The target is the lysozyme inhibitor LprI-like N-terminal domain-containing protein from Rhodomicrobium, and the sequence shown may be one domain of it. The binder is a nanobody, and residues in both chains are numbered sequentially along the sequences given here.

Target sequence: MRIFFAFFICMAASSHARAEEVRQPLDACLDKAMSTAATVDCIGRDFERNDAELNRIYKTLLEKNSSEDDAQEIRGRLIESQRAWLKFRDTNCNWRGSVMLGGTGEKVIVSGCVNQMTIDRVKELKAD

Starting nanobody sequence: EVQLVESGGGLVQAGGSLRLSCVASGINISDSGMAWYRQPPGNERDWVATIWGEGKYYADSVKGRFTVSRDNAKNTLYLQMNSLEPEDTATYYCWDVNNLIWGQGTLVTVSS

Predicted starting complex, target first:
């Protein structure tokens, strides 16, 4: 005669809710990177996010209401400013990355520079 | 005038640790990209680590063993080097990406 006692173990949910640490997407990506190429890819994905935010802010500024008399002039100055800034970002970062031209760190320096300048430009345009 | 001065190099046993410092003057390092390079004896300079904004980046050979950081109040860049190996023997240079300036270097020798 086999007696089976089914013990219902009521597992109390753990009372300590783990505080989820909010990690920046770049940091989470870099933690998994196993090569310099993977590191550059992480920076590139972060750049895509920051570039999208920059474009969103830029479009908002282009659409900002003003009097009809000055709207075209103000938009024209913004367009010209942003074009010059994009050219400067790309050429400046390429130049700074050339300290050890063809070296292992070149792509990291260039991509890191482009990403950081884009982050800083987002902050600048948001403050206006 | 911008100057970078490295220190903290020396002789250490394999498996040991060292902390390198790079003190900057004439600039604010919080506004700049900063990097560590190293030159092994008889070899070219190789990139080690970069800090830019909140981003920290490492060469494959040092990832998990080395940590780059900075103290903005002291205007100082750091390289914490753990689990040192004889292959880490080199002169270590601090480099300012924005100002295009090298420090004088500090020698690290890792003995077996």

All structures and binding outcomes described here are computed by a structure prediction model; no assay has measured any of them.

The first design carries V97→T, in CDR3. If this mutation is introduced, the predicted verdict for binding is no change, and the starting sequence remains the current lead. V97 makes a backbone hydrogen bond to target R96 and rests its side chain against the same residue. T97 keeps the backbone bond but loses the side-chain contact. The two side chains are similar in size, which probably explains why so little shifts.

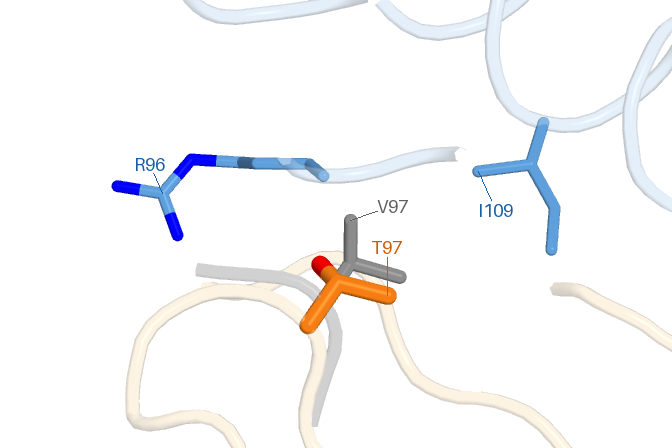
Close-up of V97→T, with the old side chain in gray, the new one in orange and target residues R96 and I109 in blue. Dashes in these pictures mark polar contacts in a single prediction; some don't hold up in repeat predictions, and the text doesn't count them.

Next comes N98→Q, one position further along CDR3. Binder with N98→Q: a comparable predicted hit to the current lead, which therefore stays as it was. N98 reaches the target through a backbone hydrogen bond to R96. Q98 preserves that bond and adds side-chain contact with R96. Both residues are polar and uncharged, so the swap plausibly keeps the local chemistry much the same, and the extra contact brings no visible gain.

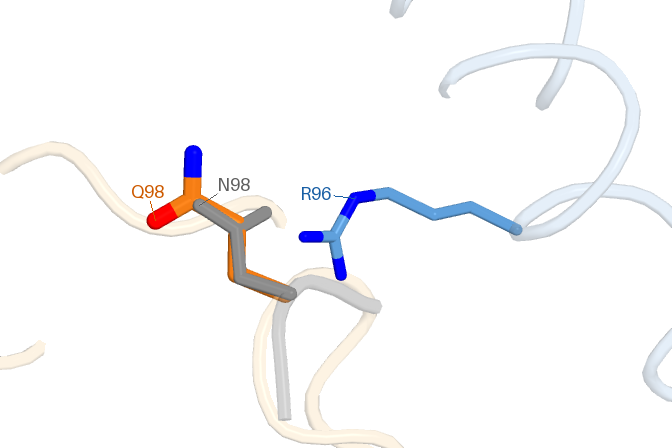
Close-up of N98→Q beside target residue R96.

The third design combines G55→D + Y57→Q in CDR2 with N99→M in CDR3. This variant looks like a far worse binder than the current lead in the prediction, so the starting sequence is retained. In the lead, Y57 lies against target L30, T39, I43 and V108, while G55 only grazes L26 and N99 only grazes R96. The model does not place the new variant reliably, so its contacts cannot be read. A polar Q57 is probably a poor match for the largely nonpolar surface that Y57 covers, but the three mutations cannot be separated.

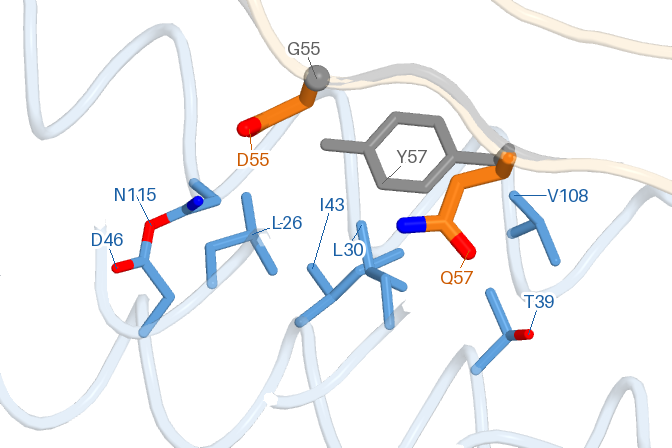
Close-up of Y57→Q and G55→D, with the variant laid onto the earlier design's pose, near target residues L26, L30, T39, I43 and V108.

Another triple follows: G53→I + Y57→H in CDR2 and N98→K in CDR3. Regarding the target, this variant is predicted to be a far worse binder than the current lead, and it is set aside. G53 has only slight contact with target Q116, Y57 covers the L30, T39, I43 and V108 patch, and N98 bonds to R96 through its backbone. None of the replacements has a dependable modelled position. One likely problem is K98, which would bring a positive charge close to the positive charge of target R96, though no mutation here is tested alone.

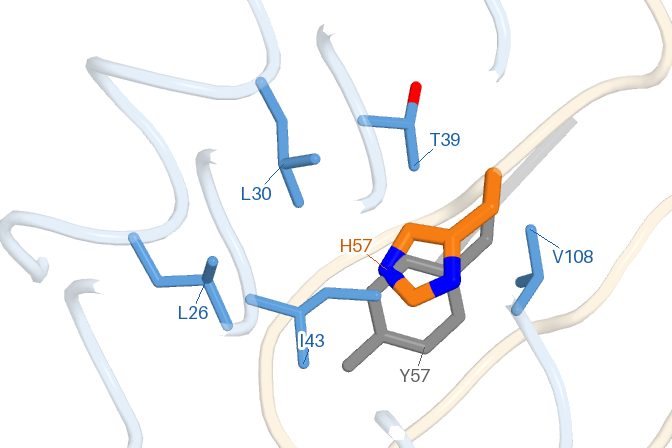
Close-up of Y57→H near target residues L26, L30, T39, I43 and V108.

The fifth design brings together W52→D in CDR2 and N98→Y + L100→S in CDR3. As a result of these mutations, predicted affinity toward the target is lost, plainly though not drastically, and the lead does not change. W52 sits against target G112, C113 and Q116, and L100 sits against target W95. The model gives no trustworthy placement for the new side chains. Exchanging a large aromatic residue for a small acidic one at 52 probably gives up much of that contact surface, but L100→S could also contribute.

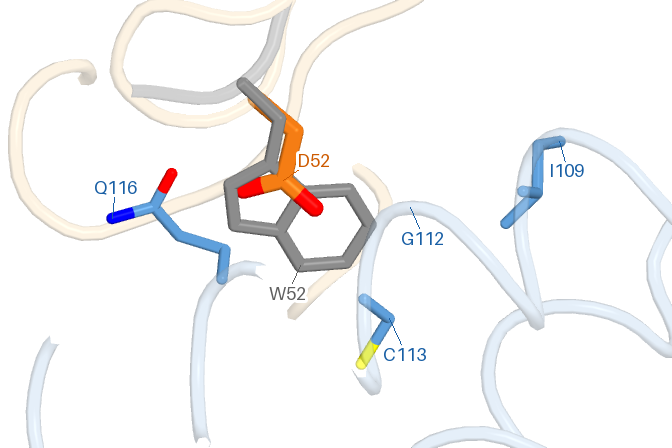
Close-up of W52→D near target residues I109, G112, C113 and Q116.

Now G55→M + Y57→R in CDR2, with L100→M in CDR3. Here is the call for this set: predicted binding is down, and by a large margin. The starting sequence is still the current lead. Y57 and L100 both supply contacts in that lead, the first to target L30, T39, I43 and V108, the second to target W95, while G55 merely brushes L26. With the variant's pose uncertain, only the old contacts can guide us. R57 would put a positive charge against a mostly nonpolar patch, a plausible though unisolated cause.

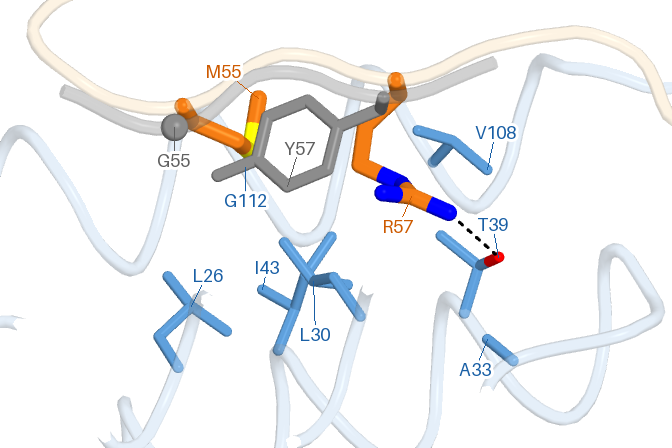
Close-up of Y57→R and G55→M near target residues L26, L30, A33, T39, I43, V108 and G112.

The next design stays entirely within CDR2: T50→F + G53→K + Y57→F. If these mutations are introduced, the predicted verdict is a large impairment, and the lead is kept. T50 has marginal contact with target I109, and G53 with Q116. Y57 is the main contributor of the three, yet F57 retains its aromatic ring, and the lead shows no hydrogen bond from Y57 that would be lost. The variant has no reliable pose, and the known contacts do not explain so large a drop.

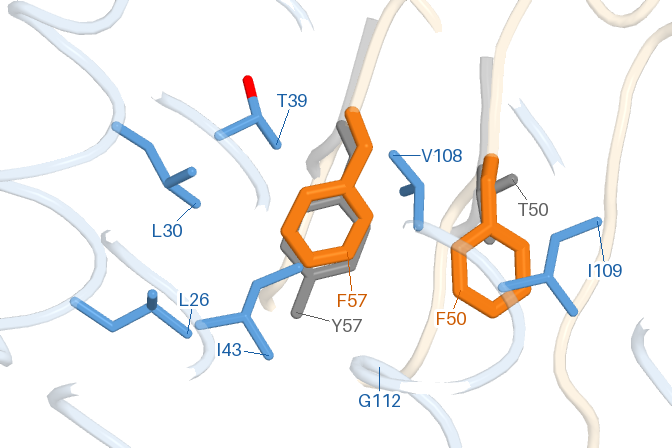
Close-up of Y57→F and T50→F near target residues L26, L30, T39, I43, V108, I109 and G112.

N98→L is a single mutation in CDR3. Binder with N98→L: a far weaker predicted hit than the current lead, which remains in place. N98 contacts the target by a backbone hydrogen bond to R96, an interaction that does not directly depend on the side chain. Even so, the model cannot settle on a position for L98. The likely difficulty is polarity, since L98 offers a nonpolar side chain next to the charged R96. Because nothing else changes, the predicted loss does belong to this mutation.

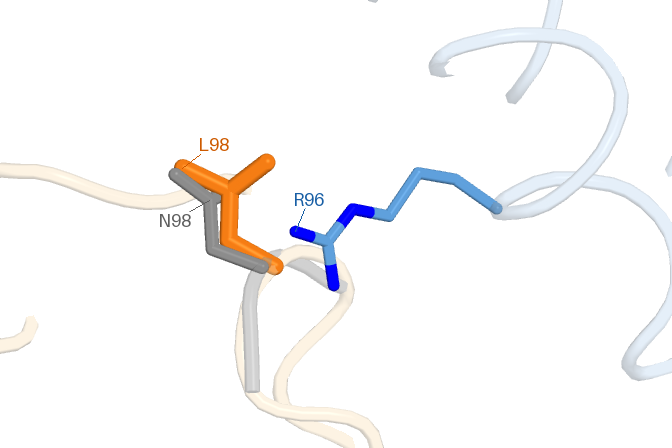
Close-up of N98→L beside target residue R96.

A35→F sits in CDR1, at a position with no steady target contact in the lead. The A35→F variant looks like a worse binder than the current lead in the prediction, and it is not carried forward. F35 does reach target I109, and binder W47 gains contact with target M100. Against that, binder R45 gives up its contact with M100, and N98 loses its backbone hydrogen bond to R96. The much larger side chain may disturb its surroundings more than its new contact repays.

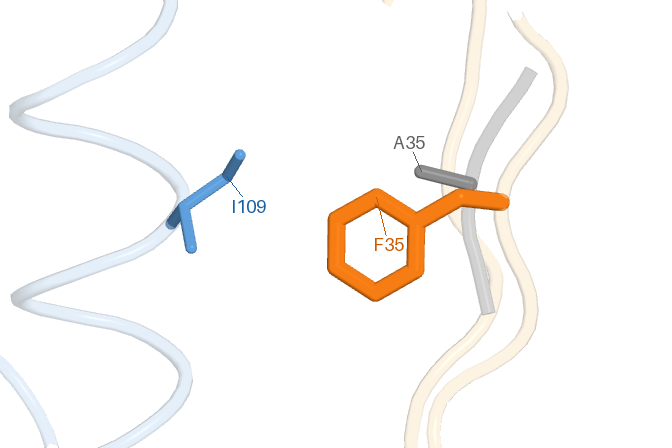
Close-up of A35→F near target residue I109.

The tenth design pairs G55→W + Y57→V, both in CDR2. Regarding the target, this variant is predicted to be a better binder than the starting sequence, and it becomes the current lead. G55 had only grazed L26; W55 lies against L26, I43, G112 and N115 and hydrogen-bonds to Q116. V57 keeps contact with L30, T39 and V108 but gives up I43. Binder W52 also gains I109, while D60 loses a hydrogen bond to T36. The broad aromatic surface of W55 probably helps, although the pair was not tested separately.

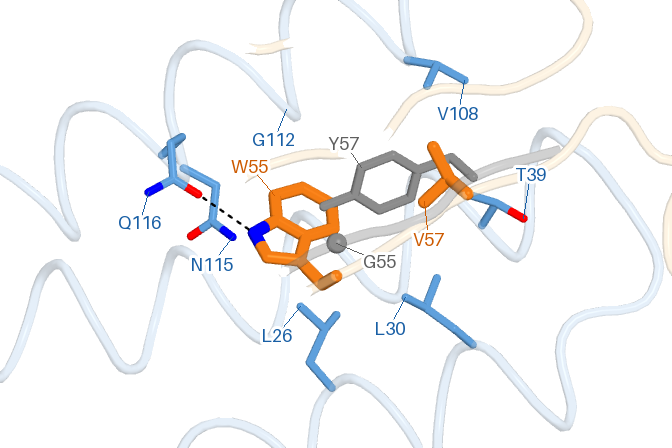
Close-up of Y57→V and G55→W near target residues L26, L30, T39, V108, G112, N115 and Q116.

On this new lead, the next design adds Y58→H in CDR2 and V97→N + N98→D in CDR3. As a result, predicted affinity toward the target is lost by a wide margin, and the G55→W + Y57→V design stays the lead. Y58 has no steady target contact. V97 touches R96 and I109 and bonds to R96 through its backbone, as N98 does. The variant's pose is not dependable. An acidic D98 near the positive R96 might have been expected to suit, so the contacts leave this result largely unexplained.

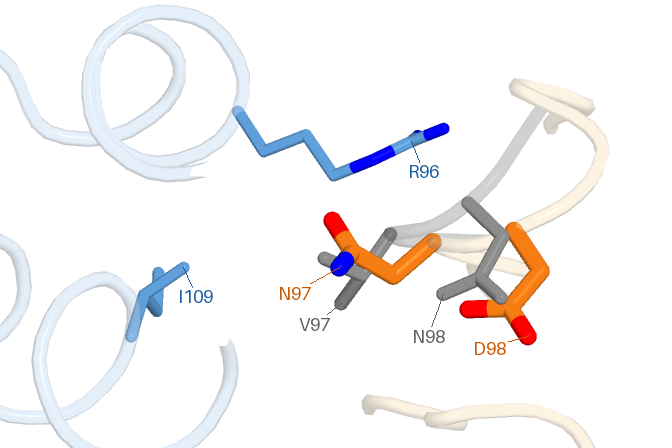
Close-up of V97→N and N98→D near target residues R96 and I109.

T50→M is tried alone in CDR2. Here is the call for T50→M: predicted binding is flat, so the lead is unchanged. T50 only skims target I109, whereas M50 rests against both V108 and I109. Elsewhere, binder W52 loses its contact with Q116 and V57 loses its contact with V108. The longer, nonpolar M50 suits its nonpolar neighbors, but the contacts lost nearby may offset what it adds.

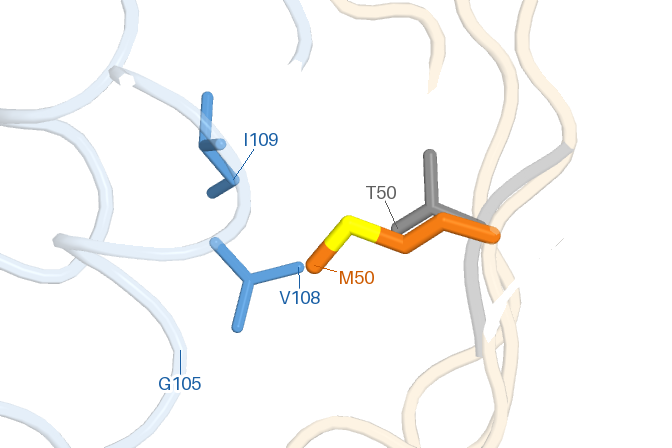
Close-up of T50→M near target residues G105, V108 and I109.

The following design combines V57→P + Y58→R in CDR2 with L100→S in CDR3. If these mutations are introduced, the predicted verdict for binding is a large impairment, and the lead holds. V57 contacts target L30, T39 and V108; L100 contacts target W95 and R96; Y58 has no steady contact. None of the new residues is placed with confidence. S100 is smaller and more polar than L100, so it probably covers target W95 less well, but P57 and R58 may matter as much.

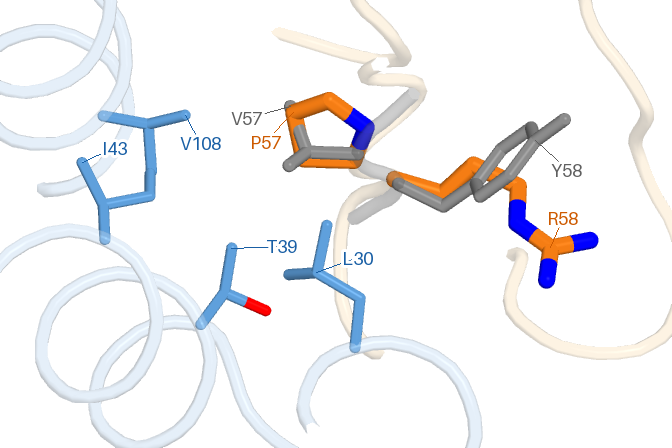
Close-up of V57→P and Y58→R near target residues L30, T39, I43 and V108.

W95→L changes a CDR3 residue of the binder, not to be confused with the target's own W95. Binder with W95→L: a stronger predicted hit than the current lead, which it replaces. The old W95 touches target V99 and I109. L95 retains V99 and gives up I109, while binder L100 gains contact with V99. The smaller nonpolar side chain may simply fit better beside V99, and as a single mutation it accounts for the predicted gain.

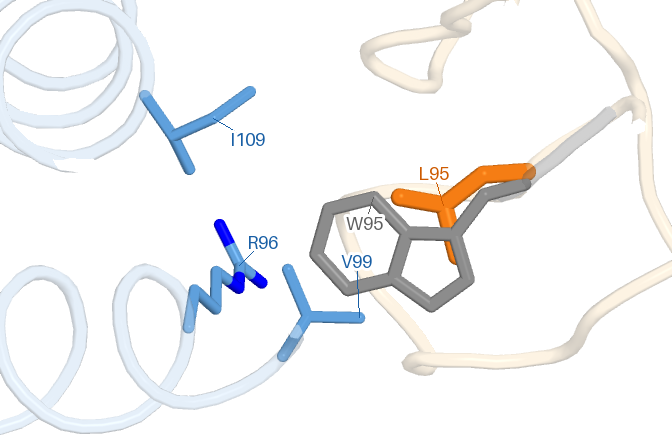
Close-up of the binder mutation W95→L near target residues R96, V99 and I109.

G53→N returns to CDR2. The G53→N variant looks like neither a better nor a worse binder than the current lead in the prediction, so the lead carrying L95 continues. G53 barely reaches target Q116, while N53 makes fuller contact with it. At the same time, binder W52 loses its contact with I109. The polar N53 is a reasonable partner for the polar Q116, but one contact gained against one lost may leave the balance where it was.

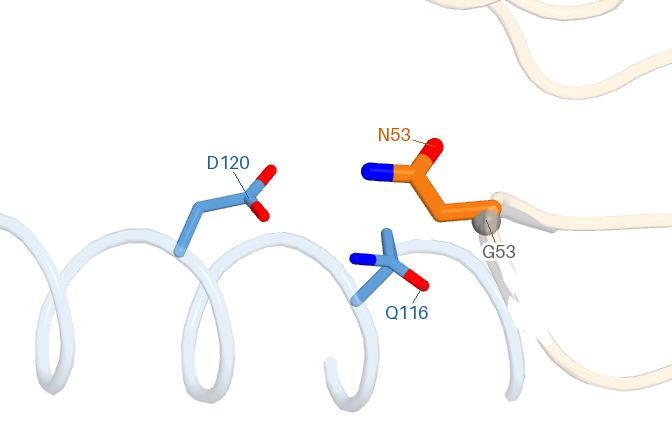
Close-up of G53→N near target residues Q116 and D120.

The next design spans all three CDRs: S32→H in CDR1, T50→M in CDR2 and V97→T in CDR3. Regarding the target, this variant is predicted to be a better binder than the current lead and takes its place. M50 now rests against G105, V108 and I109, T97 keeps the I109 contact of V97, and H32 makes no steady contact. Framework residues gain hydrogen bonds to target T104: Y37 to its backbone, R45 through its own backbone, and D46. In exchange, R45 loses M100 and W52 loses C113. T50→M and V97→T each looked neutral alone on earlier leads, and S32→H was never isolated, so the credit stays shared.

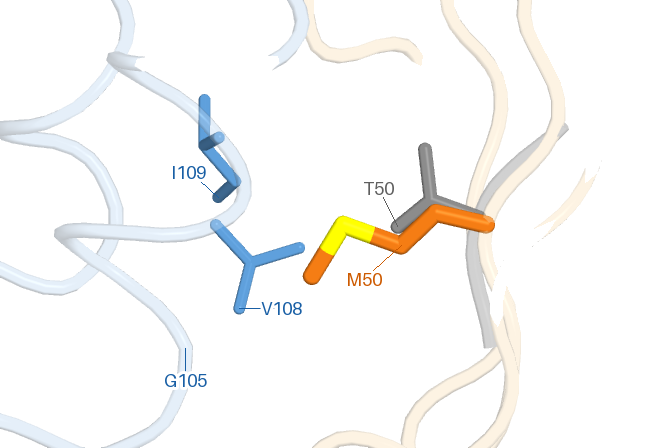
Close-up of T50→M near target residues G105, V108 and I109.

L95→D revisits CDR3 on this updated lead. As a result of L95→D, predicted affinity toward the target is lost, and heavily; the lead is not altered. L95 sits against target V99, which D95 only just touches. Binder Y37 gains V99, but Y37 and R45 both lose their hydrogen bonds to T104, and D46 loses its side-chain contact there. An acidic group facing nonpolar V99 is a likely mismatch, and here the mutation stands alone.

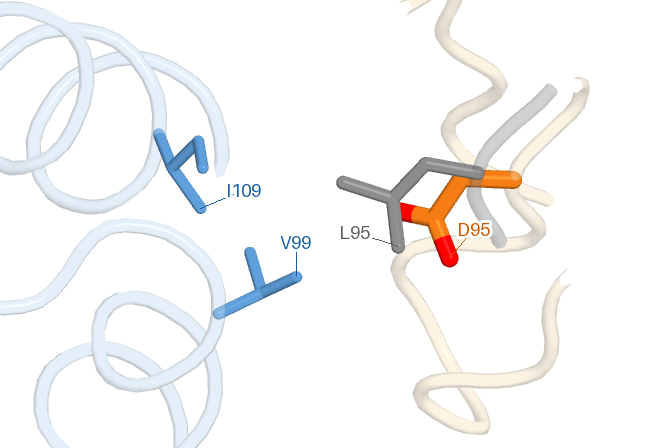
Close-up of L95→D near target residues V99 and I109.

The overall best design therefore carries S32→H + T50→M + G55→W + Y57→V + W95→L + V97→T, and it is predicted to bind far better than the starting sequence.

Final nanobody sequence: EVQLVESGGGLVQAGGSLRLSCVASGINISDHGMAWYRQPPGNERDWVAMIWGEWKVYADSVKGRFTVSRDNAKNTLYLQMNSLEPEDTATYYCLDTNNLIWGQGTLVTVSS

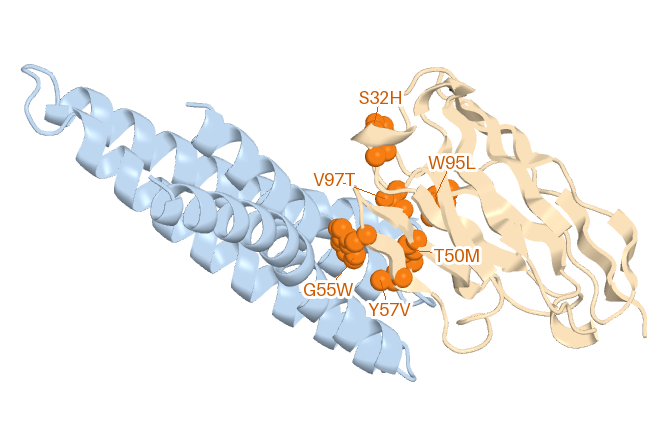
The whole final complex, with the target in pale blue, the binder in pale orange and the side chains that differ from the start shown as orange spheres.

Taken together, the predictions favor a binder that covers this target's nonpolar helical surface with well-sized nonpolar side chains and keeps polar groups for its edges. In CDR2, W52 and W55 carry much of the interface, reaching G112 and Q116 together, with W55 extending to L26, I43 and N115. V57 covers L30, T39 and I43, and M50 covers G105, V108 and I109. W55 and V57 arrived as a pair, and M50 was neutral alone, so their separate worth remains uncertain. At 57, the polar or charged Q, H and R all appeared in losing combinations, but so did F and P, which makes polarity only part of the story.

In CDR3, position 95 gives the clearest lesson: L is favored over W beside V99, and D is strongly disfavored. Position 98, next to R96, accepts N or Q but not L; K, Y and D there fell only in combinations. Position 97 tolerates V or T. L100 is worth keeping against target W95, R96 and V99, since its replacements S and M appeared only in losing sets. The framework helps too, with Y37, R45, D46 and W47 all hydrogen-bonding to T104 in the final model.

What to avoid, on these predictions, is an acidic group against V99, a nonpolar side chain at 98 beside R96, and a bulky F at position 35. Changing several contact residues at once is also risky: most such sets lost predicted binding, and they rarely show which mutation was responsible.